# Editing a nanobody against a bacterial DUF3303 protein

Our starting design was a nanobody that sat against a helix and a strand of a bacterial DUF3303 domain-containing protein. All structures and binding outcomes here came from computational prediction, not measurement.

The target: MILMGTYTMPNDKTEEWKKCMFDLAANPPTEGIKKWQTFSCSYEFGYKGYNLIFTEKGQEDEALLEIAKTMFPLTQIEGTSWKLEPLMTVPDSLKILG

The starting nanobody: EVQLVESGGGLVQPGRSLTLSCAASGFTISGRIVGWYRQAPGKQRELVAAILRDSTTYADSVKGRFTISRDNAKNSIYLQMNSLRPEDTALYYCAIRRTEDDIWEFSPNEFYWGQGTQVTVSS

A model of the two together, with the target as the first chain:
């Protein structure tokens, strides 16, 4: 499964964000996670993060729990938002669109 | 062969100082993100200090007491630890970013890690 995780965070929470990123770098999520790339940008209301997450085949339930545990400290920062969206590959989209 | 060798740990009384060293071989540390992490029993590794190109960062618990530095000519990084407290007791790890690109992946292979040096602060 391929997931896009998106968070937003206020500009005045930079130190909290930094702590979360360094903690994740040292203690990376592993259960059901094949790959997790992270990127970020500034936007008009603060800071936004994009997380491209690839799960291990047959371990999607474990991966969803691991992602939730991993993101919980960031979601506790006041003013943050978080969403997780499943993505389809082109072959999967063709099965739907015919 | 890539190696990181930490040294300088030991048993010290509260209020004393230690200097930790990490010597790298098999690659050049210049320009890389470098840092010190620590792990107390039953806890996750936590950041102590890091150097990111032109800036440094410290955990709140060590600000003003600890100083990270690097010596590119000796291919080494250091941690000066002053005013040590019992809560600083931990296994201290040198960490140096494996990749030279700016794409962060949260994976076990993102850093080279040393074996750790024990620091114990007790009266």

Numbering is sequential along each chain, with no antibody scheme. On the target helix, Phe22 was surrounded by the nanobody's Leu47, Ala50, Leu52, Thr57 and Trp104, while framework residues Tyr37 and Arg45 hydrogen-bonded to the helix backbone. CDR3 ran along the target strand, where the backbones of its Trp104 and Phe106 paired with target Thr38 and Trp36.

## Round 1: Leu52Tyr, Thr99Leu and Phe106Leu

We begin with Leu52Tyr, Thr99Leu and Phe106Leu, which left predicted binding about the same. Tyr52 still met target Phe22, and position 99 made no lasting contact either way. The pose shifted and Leu106 lost target Ala25, but it kept Leu24, Trp36 and Thr38, so a smaller hydrophobic side chain apparently sufficed. The start remained the best design so far.

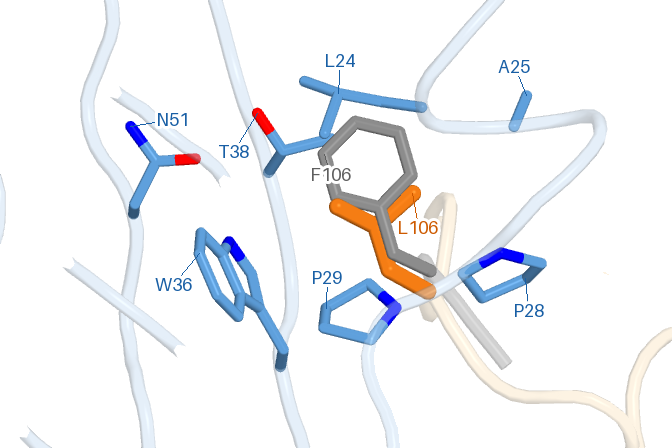
Phe106Leu near target Leu24, Trp36 and Thr38, with the old side chain gray, the new one orange and the target's residues blue. Throughout, dashed lines are the polar contacts of just the one model drawn; some don't hold up in repeat predictions, and the text doesn't count them.

## Round 2: Leu52Asp and Phe106Leu

Leu52Asp with Phe106Leu performed on a par with the start in silico and was not kept. Asp52 let go of target Phe22, while Leu106 traded target Ala25 for Pro29 and held its backbone bond. The contact from position 52 seemed dispensable.

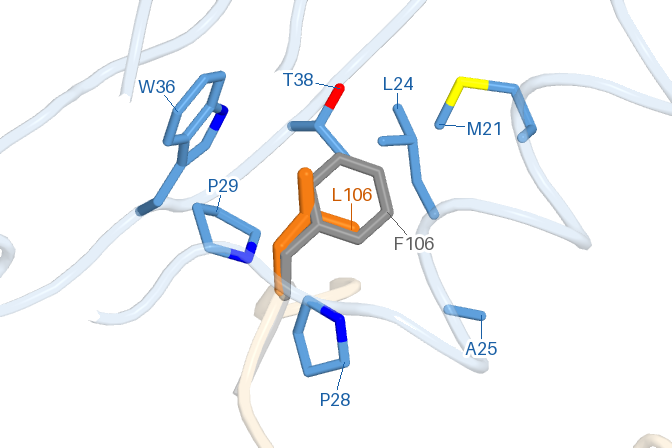
Phe106Leu among target Leu24, Pro29, Trp36 and Thr38.

## Round 3: Thr57Tyr and Trp104Ala

Thr57Tyr and Trp104Ala made a poorer predicted binder, with no reliable placement on the target. Thr57 had hydrogen-bonded to target Lys18, and Trp104 had covered target Phe22 and Ala25. Losing that large ring was a plausible cost, though the bulky tyrosine could also have interfered.

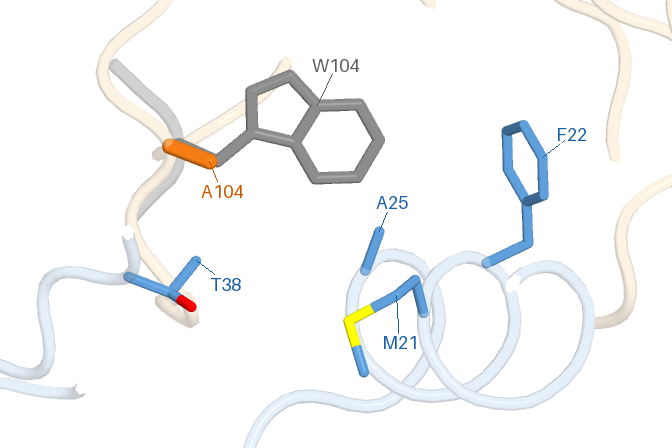
Trp104Ala beside target Met21, Phe22, Ala25 and Thr38.

## Round 4: Leu52Tyr and Phe106Leu

With Leu52Tyr and Phe106Leu, predicted binding was essentially unchanged, so the start stayed. Both residues kept their partners, although the pose moved and the nanobody's Tyr37 switched its hydrogen bond from target Phe22 to Ala26. Set beside round 1, this suggested that Thr99Leu had mattered little.

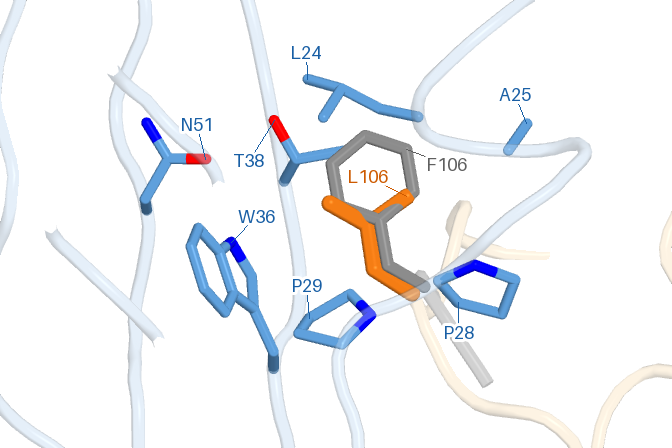
Phe106Leu with target Leu24, Ala25, Trp36 and Thr38.

## Round 5: Ile103Leu and Phe111Tyr

Next, Ile103Leu and Phe111Tyr underperformed the start in silico. Ile103 had rested on target Phe39, and Phe111 on target Ala25. Different branching or an added hydroxyl may have fitted these nonpolar spots badly, but the new pose was too uncertain to tell.

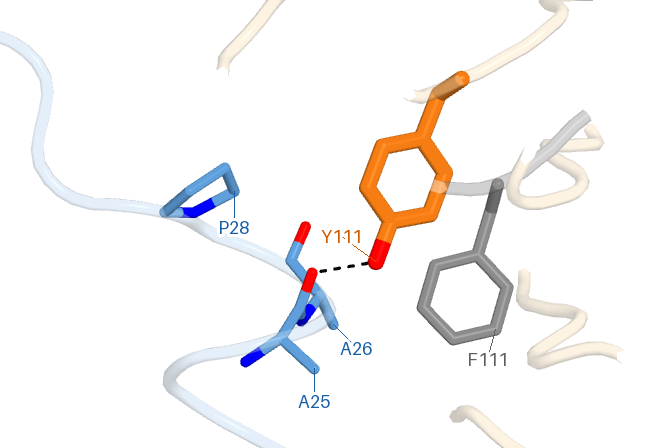
Phe111Tyr near target Ala25, Ala26 and Pro28.

## Round 6: Leu52Gly, Glu105Asp and Phe106Asn

Leu52Gly, Glu105Asp and Phe106Asn were predicted to bind about as tightly as the start and were not retained. In a shifted pose, Gly52 only grazed target Phe22, and the shorter Asp105 lost the hydrogen bond to target Gln37. Asn106 kept just target Leu24 and the backbone bond to Trp36. Perhaps backbone pairing mattered more here than side-chain bulk.

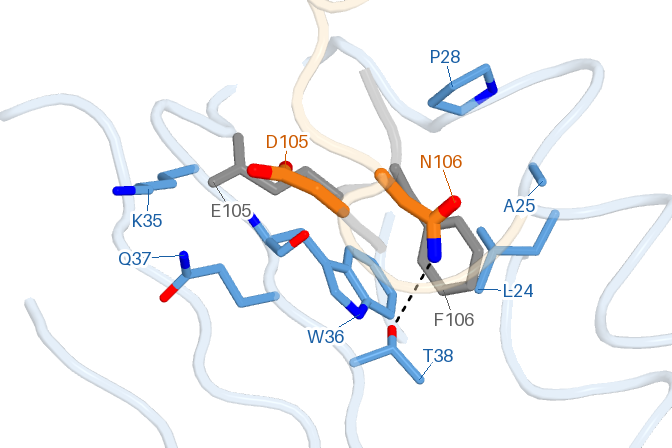
Phe106Asn and Glu105Asp alongside target Leu24, Lys35, Trp36 and Gln37.

## Round 7: Thr57Glu and Trp104Ser

The design carrying Thr57Glu and Trp104Ser was predicted to bind more weakly, and its position was unresolved. Glutamate could in principle have paired with target Lys18, but serine could hardly replace a ring against target Phe22. As in round 3, both positions changed together, so we cannot separate them.

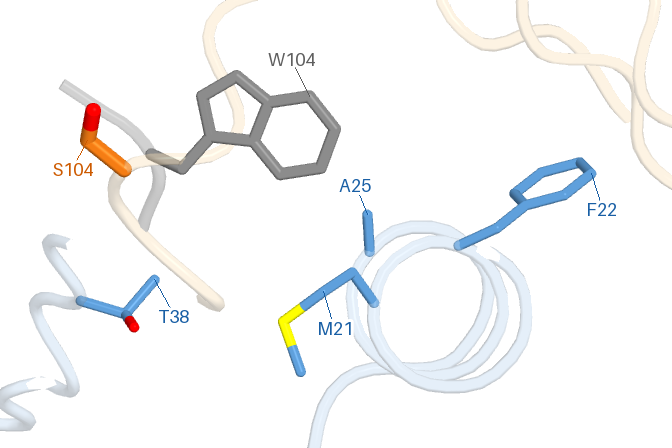
Trp104Ser facing target Met21, Phe22, Ala25 and Thr38.

## Round 8: Ala50Gln and Leu52Val

Ala50Gln with Leu52Val gave a poorer predicted binder, lacking a dependable pose. Both original residues had touched target Phe22. Since position 52 had tolerated very different side chains, the likelier problem was a long, polar glutamine where a small alanine had fitted.

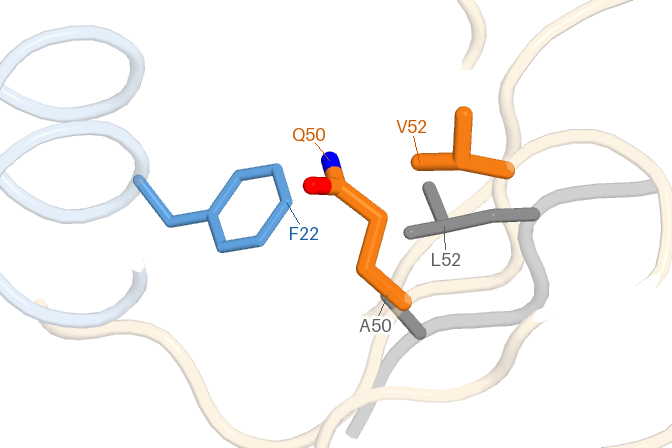
Ala50Gln and Leu52Val around target Phe22.

## Round 9: Leu52Gly and Ser107Phe

In silico, Leu52Gly and Ser107Phe underperformed the start, and no trustworthy complex emerged. Gly52 had been tolerated in round 6, which pointed toward position 107. Its serine had only brushed target Pro28, and a phenyl ring may have crowded that loop.

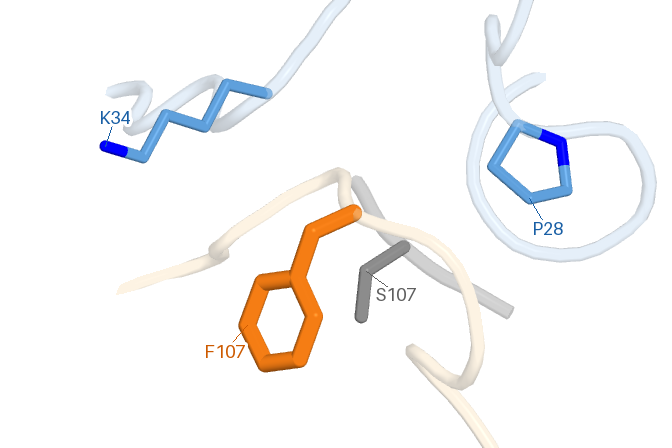
Ser107Phe near target Pro28 and Lys34.

## Round 10: Thr99Asp, Ile103Trp and Phe106Leu

Thr99Asp, Ile103Trp and Phe106Leu produced a better predicted binder, which became the best design so far. Where Ile103 had touched target Phe39 on the strand, Trp103 lay across Met21, Phe22 and Ala25 on the helix, a nonpolar patch suited to a broad ring. The pose shifted, with Trp104 now against target Gln37 and Phe39. Asp99 had no stable partner and Leu106 kept its backbone bond. Trp103 was thus the likeliest contributor, though it was not tested alone.

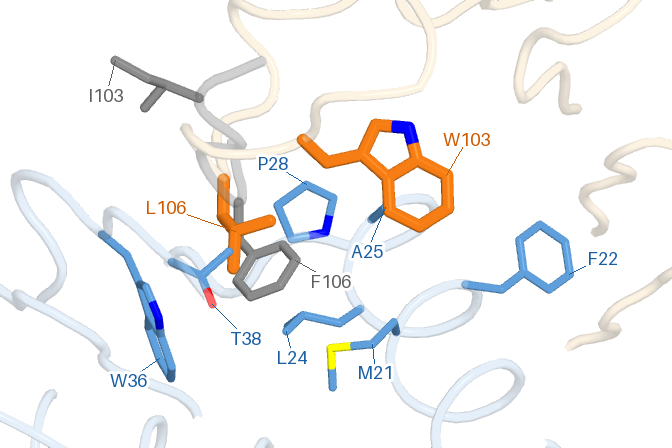
Phe106Leu and Ile103Trp with target Met21, Phe22, Leu24, Ala25 and Trp36.

## Round 11: Ser107Phe and Phe111Met

Added to that design, Ser107Phe and Phe111Met made a far poorer predicted binder that could not be placed reliably. Ser107 had skimmed target Pro28, and Phe111 had leaned on target Ala26 and Pro28. Crowding by Phe107 would fit round 9 too, but losing the ring at 111 may have contributed.

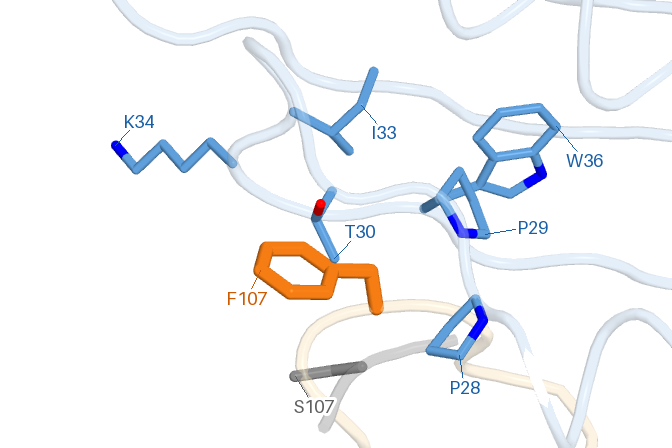
Ser107Phe beside target Pro28, Pro29, Thr30 and Lys34.

## Round 12: Arg97Met, Trp104Ile and Glu105Asp

With Arg97Met, Trp104Ile and Glu105Asp, the nanobody was predicted to bind much more weakly, and its pose was uncertain. Arg97 had hydrogen-bonded to the backbone of target Ala25, while Trp104 and Glu105 had held the target strand at Thr38 and Gln37. Asp105 had been tolerated earlier, but shrinking both neighbors together may have loosened that grip.

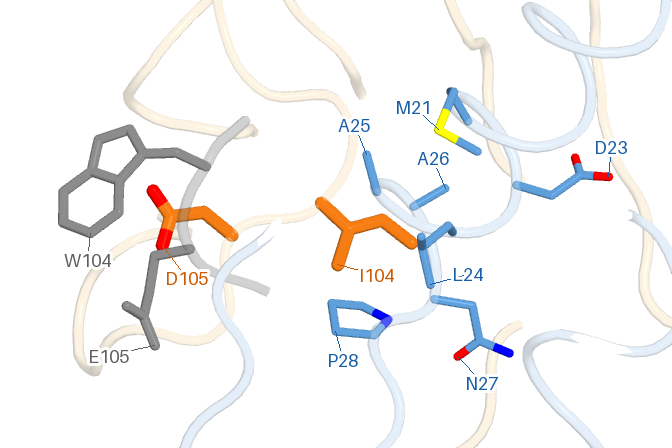
Trp104Ile and Glu105Asp, laid onto the earlier design's pose, with target Met21, Leu24, Ala25 and Pro28.

## Round 13: Leu106Asp, Pro108Ala and Phe111Tyr

Leu106Asp, Pro108Ala and Phe111Tyr underperformed by a wide margin in silico, leaving no clear pose. Leu106 had nestled against target Leu24, Trp36 and Thr38, where burying a charge would probably be costly. Replacing Pro108, which had touched target Thr30, may also have slackened CDR3, and Tyr111 had already featured in the round 5 setback.

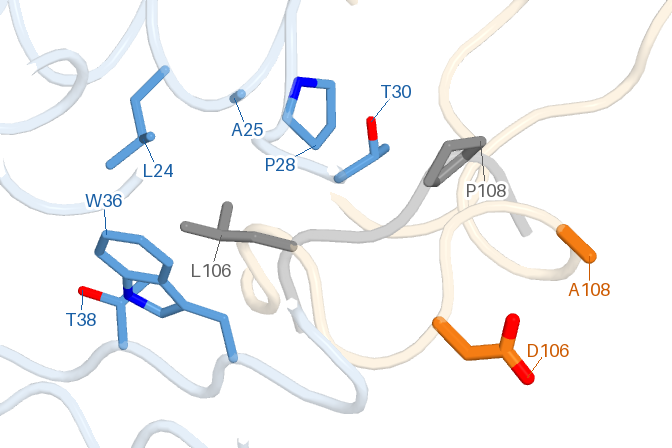
Leu106Asp and Pro108Ala, laid onto the earlier design's pose, near target Leu24, Thr30, Trp36 and Thr38.

## Round 14: Arg97Leu and Trp104Phe

Arg97Leu and Trp104Phe outperformed the round 10 design in silico and were carried forward. Leu97 gave up the hydrogen bond to target Ala25, while Phe104 kept target Phe39 and the backbone bond to Thr38. The pose moved, returning the nanobody's Tyr37 to target Phe22. A smaller aromatic ring apparently served the strand well enough, but either edit could have driven the gain.

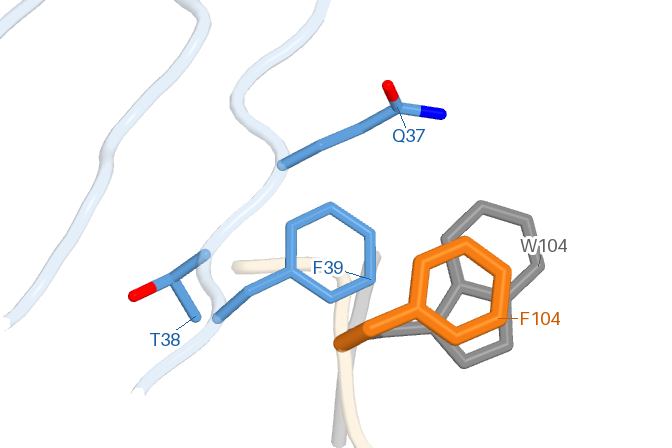
Trp104Phe against target Gln37, Thr38 and Phe39.

## Round 15: Trp103Ile and Phe104Trp

Trp103Ile and Phe104Trp restored the starting residues at both positions and gave a far poorer predicted binder than the best design so far. Ile103 left the helix for target Gln37 and Phe39, while Trp104 reached target Ala25 without taking over Met21 or Phe22. This supported a division of labor, with Trp103 on the helix and Phe104 on the strand, and that pair stayed.

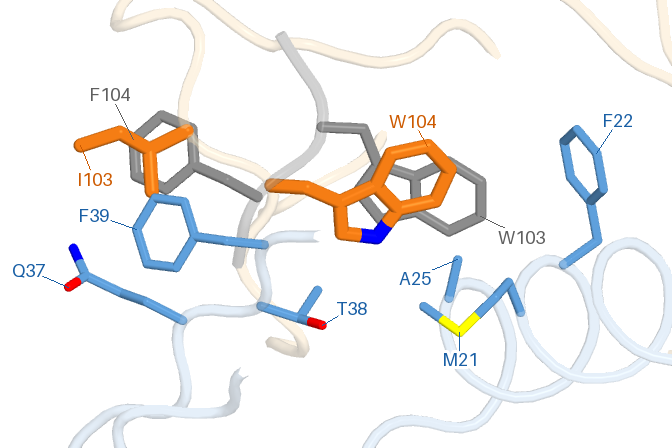
Phe104Trp and Trp103Ile with target Met21, Phe22, Ala25, Gln37 and Phe39.

## Round 16: Asn109Asp and Glu110Ser

After Asn109Asp and Glu110Ser, the nanobody was predicted to bind more tightly, and both edits were kept. Neither position had a persistent target partner before or after, so the contacts did not explain the gain. An effect on the shape of CDR3 was one possibility.

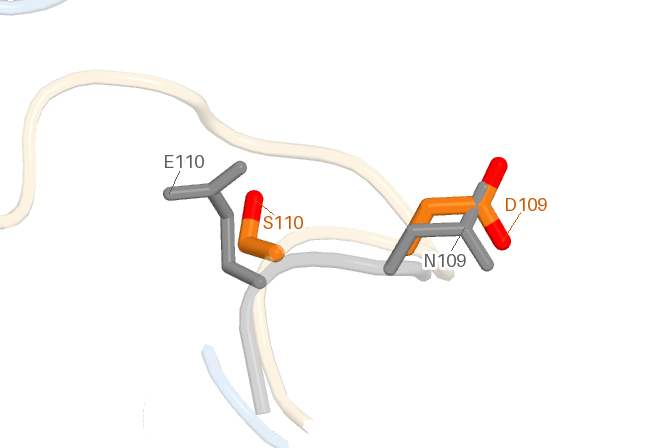
Asn109Asp and Glu110Ser, with no target residue close enough to be drawn.

## The accumulated edits

The round 16 design was the best overall, carrying Arg97Leu, Thr99Asp, Ile103Trp, Trp104Phe, Phe106Leu, Asn109Asp and Glu110Ser, all in CDR3. It was a far better predicted binder than the start, although confidence in its modelled interface was only moderate.

Its sequence: EVQLVESGGGLVQPGRSLTLSCAASGFTISGRIVGWYRQAPGKQRELVAAILRDSTTYADSVKGRFTISRDNAKNSIYLQMNSLRPEDTALYYCAILRDEDDWFELSPDSFYWGQGTQVTVSS

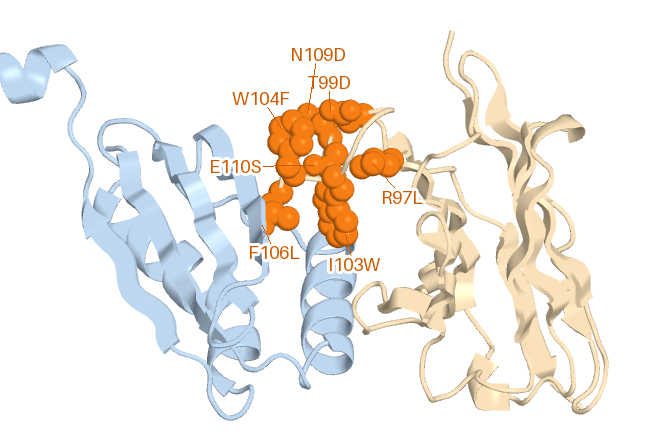
The whole final complex, with the target pale blue, the nanobody pale orange and side chains that differ from the start as orange spheres.

So what did this target want? On its helix, the predictions favored nonpolar cover: the nanobody's Trp103 across target Met21, Phe22 and Ala25, with Leu47 and a small Ala50 also meeting Phe22. Framework Tyr37, Arg45 and Trp113 gathered around target Ala26, though they were never edited.

On its strand, they favored backbone pairing from nanobody positions 104 and 106, with an aromatic ring at 104 and an uncharged side chain such as leucine at 106. Between them, Glu105 was long enough to hydrogen-bond to target Gln37. Elsewhere in the nanobody, position 52 was forgiving.

The choices to avoid were less certain, because edits always came in groups. The predictions disfavored nanobodies with a nonaromatic residue at 104, aspartate at 106, a bulky ring at 107, glutamine at 50, or tyrosine or methionine in place of Phe111.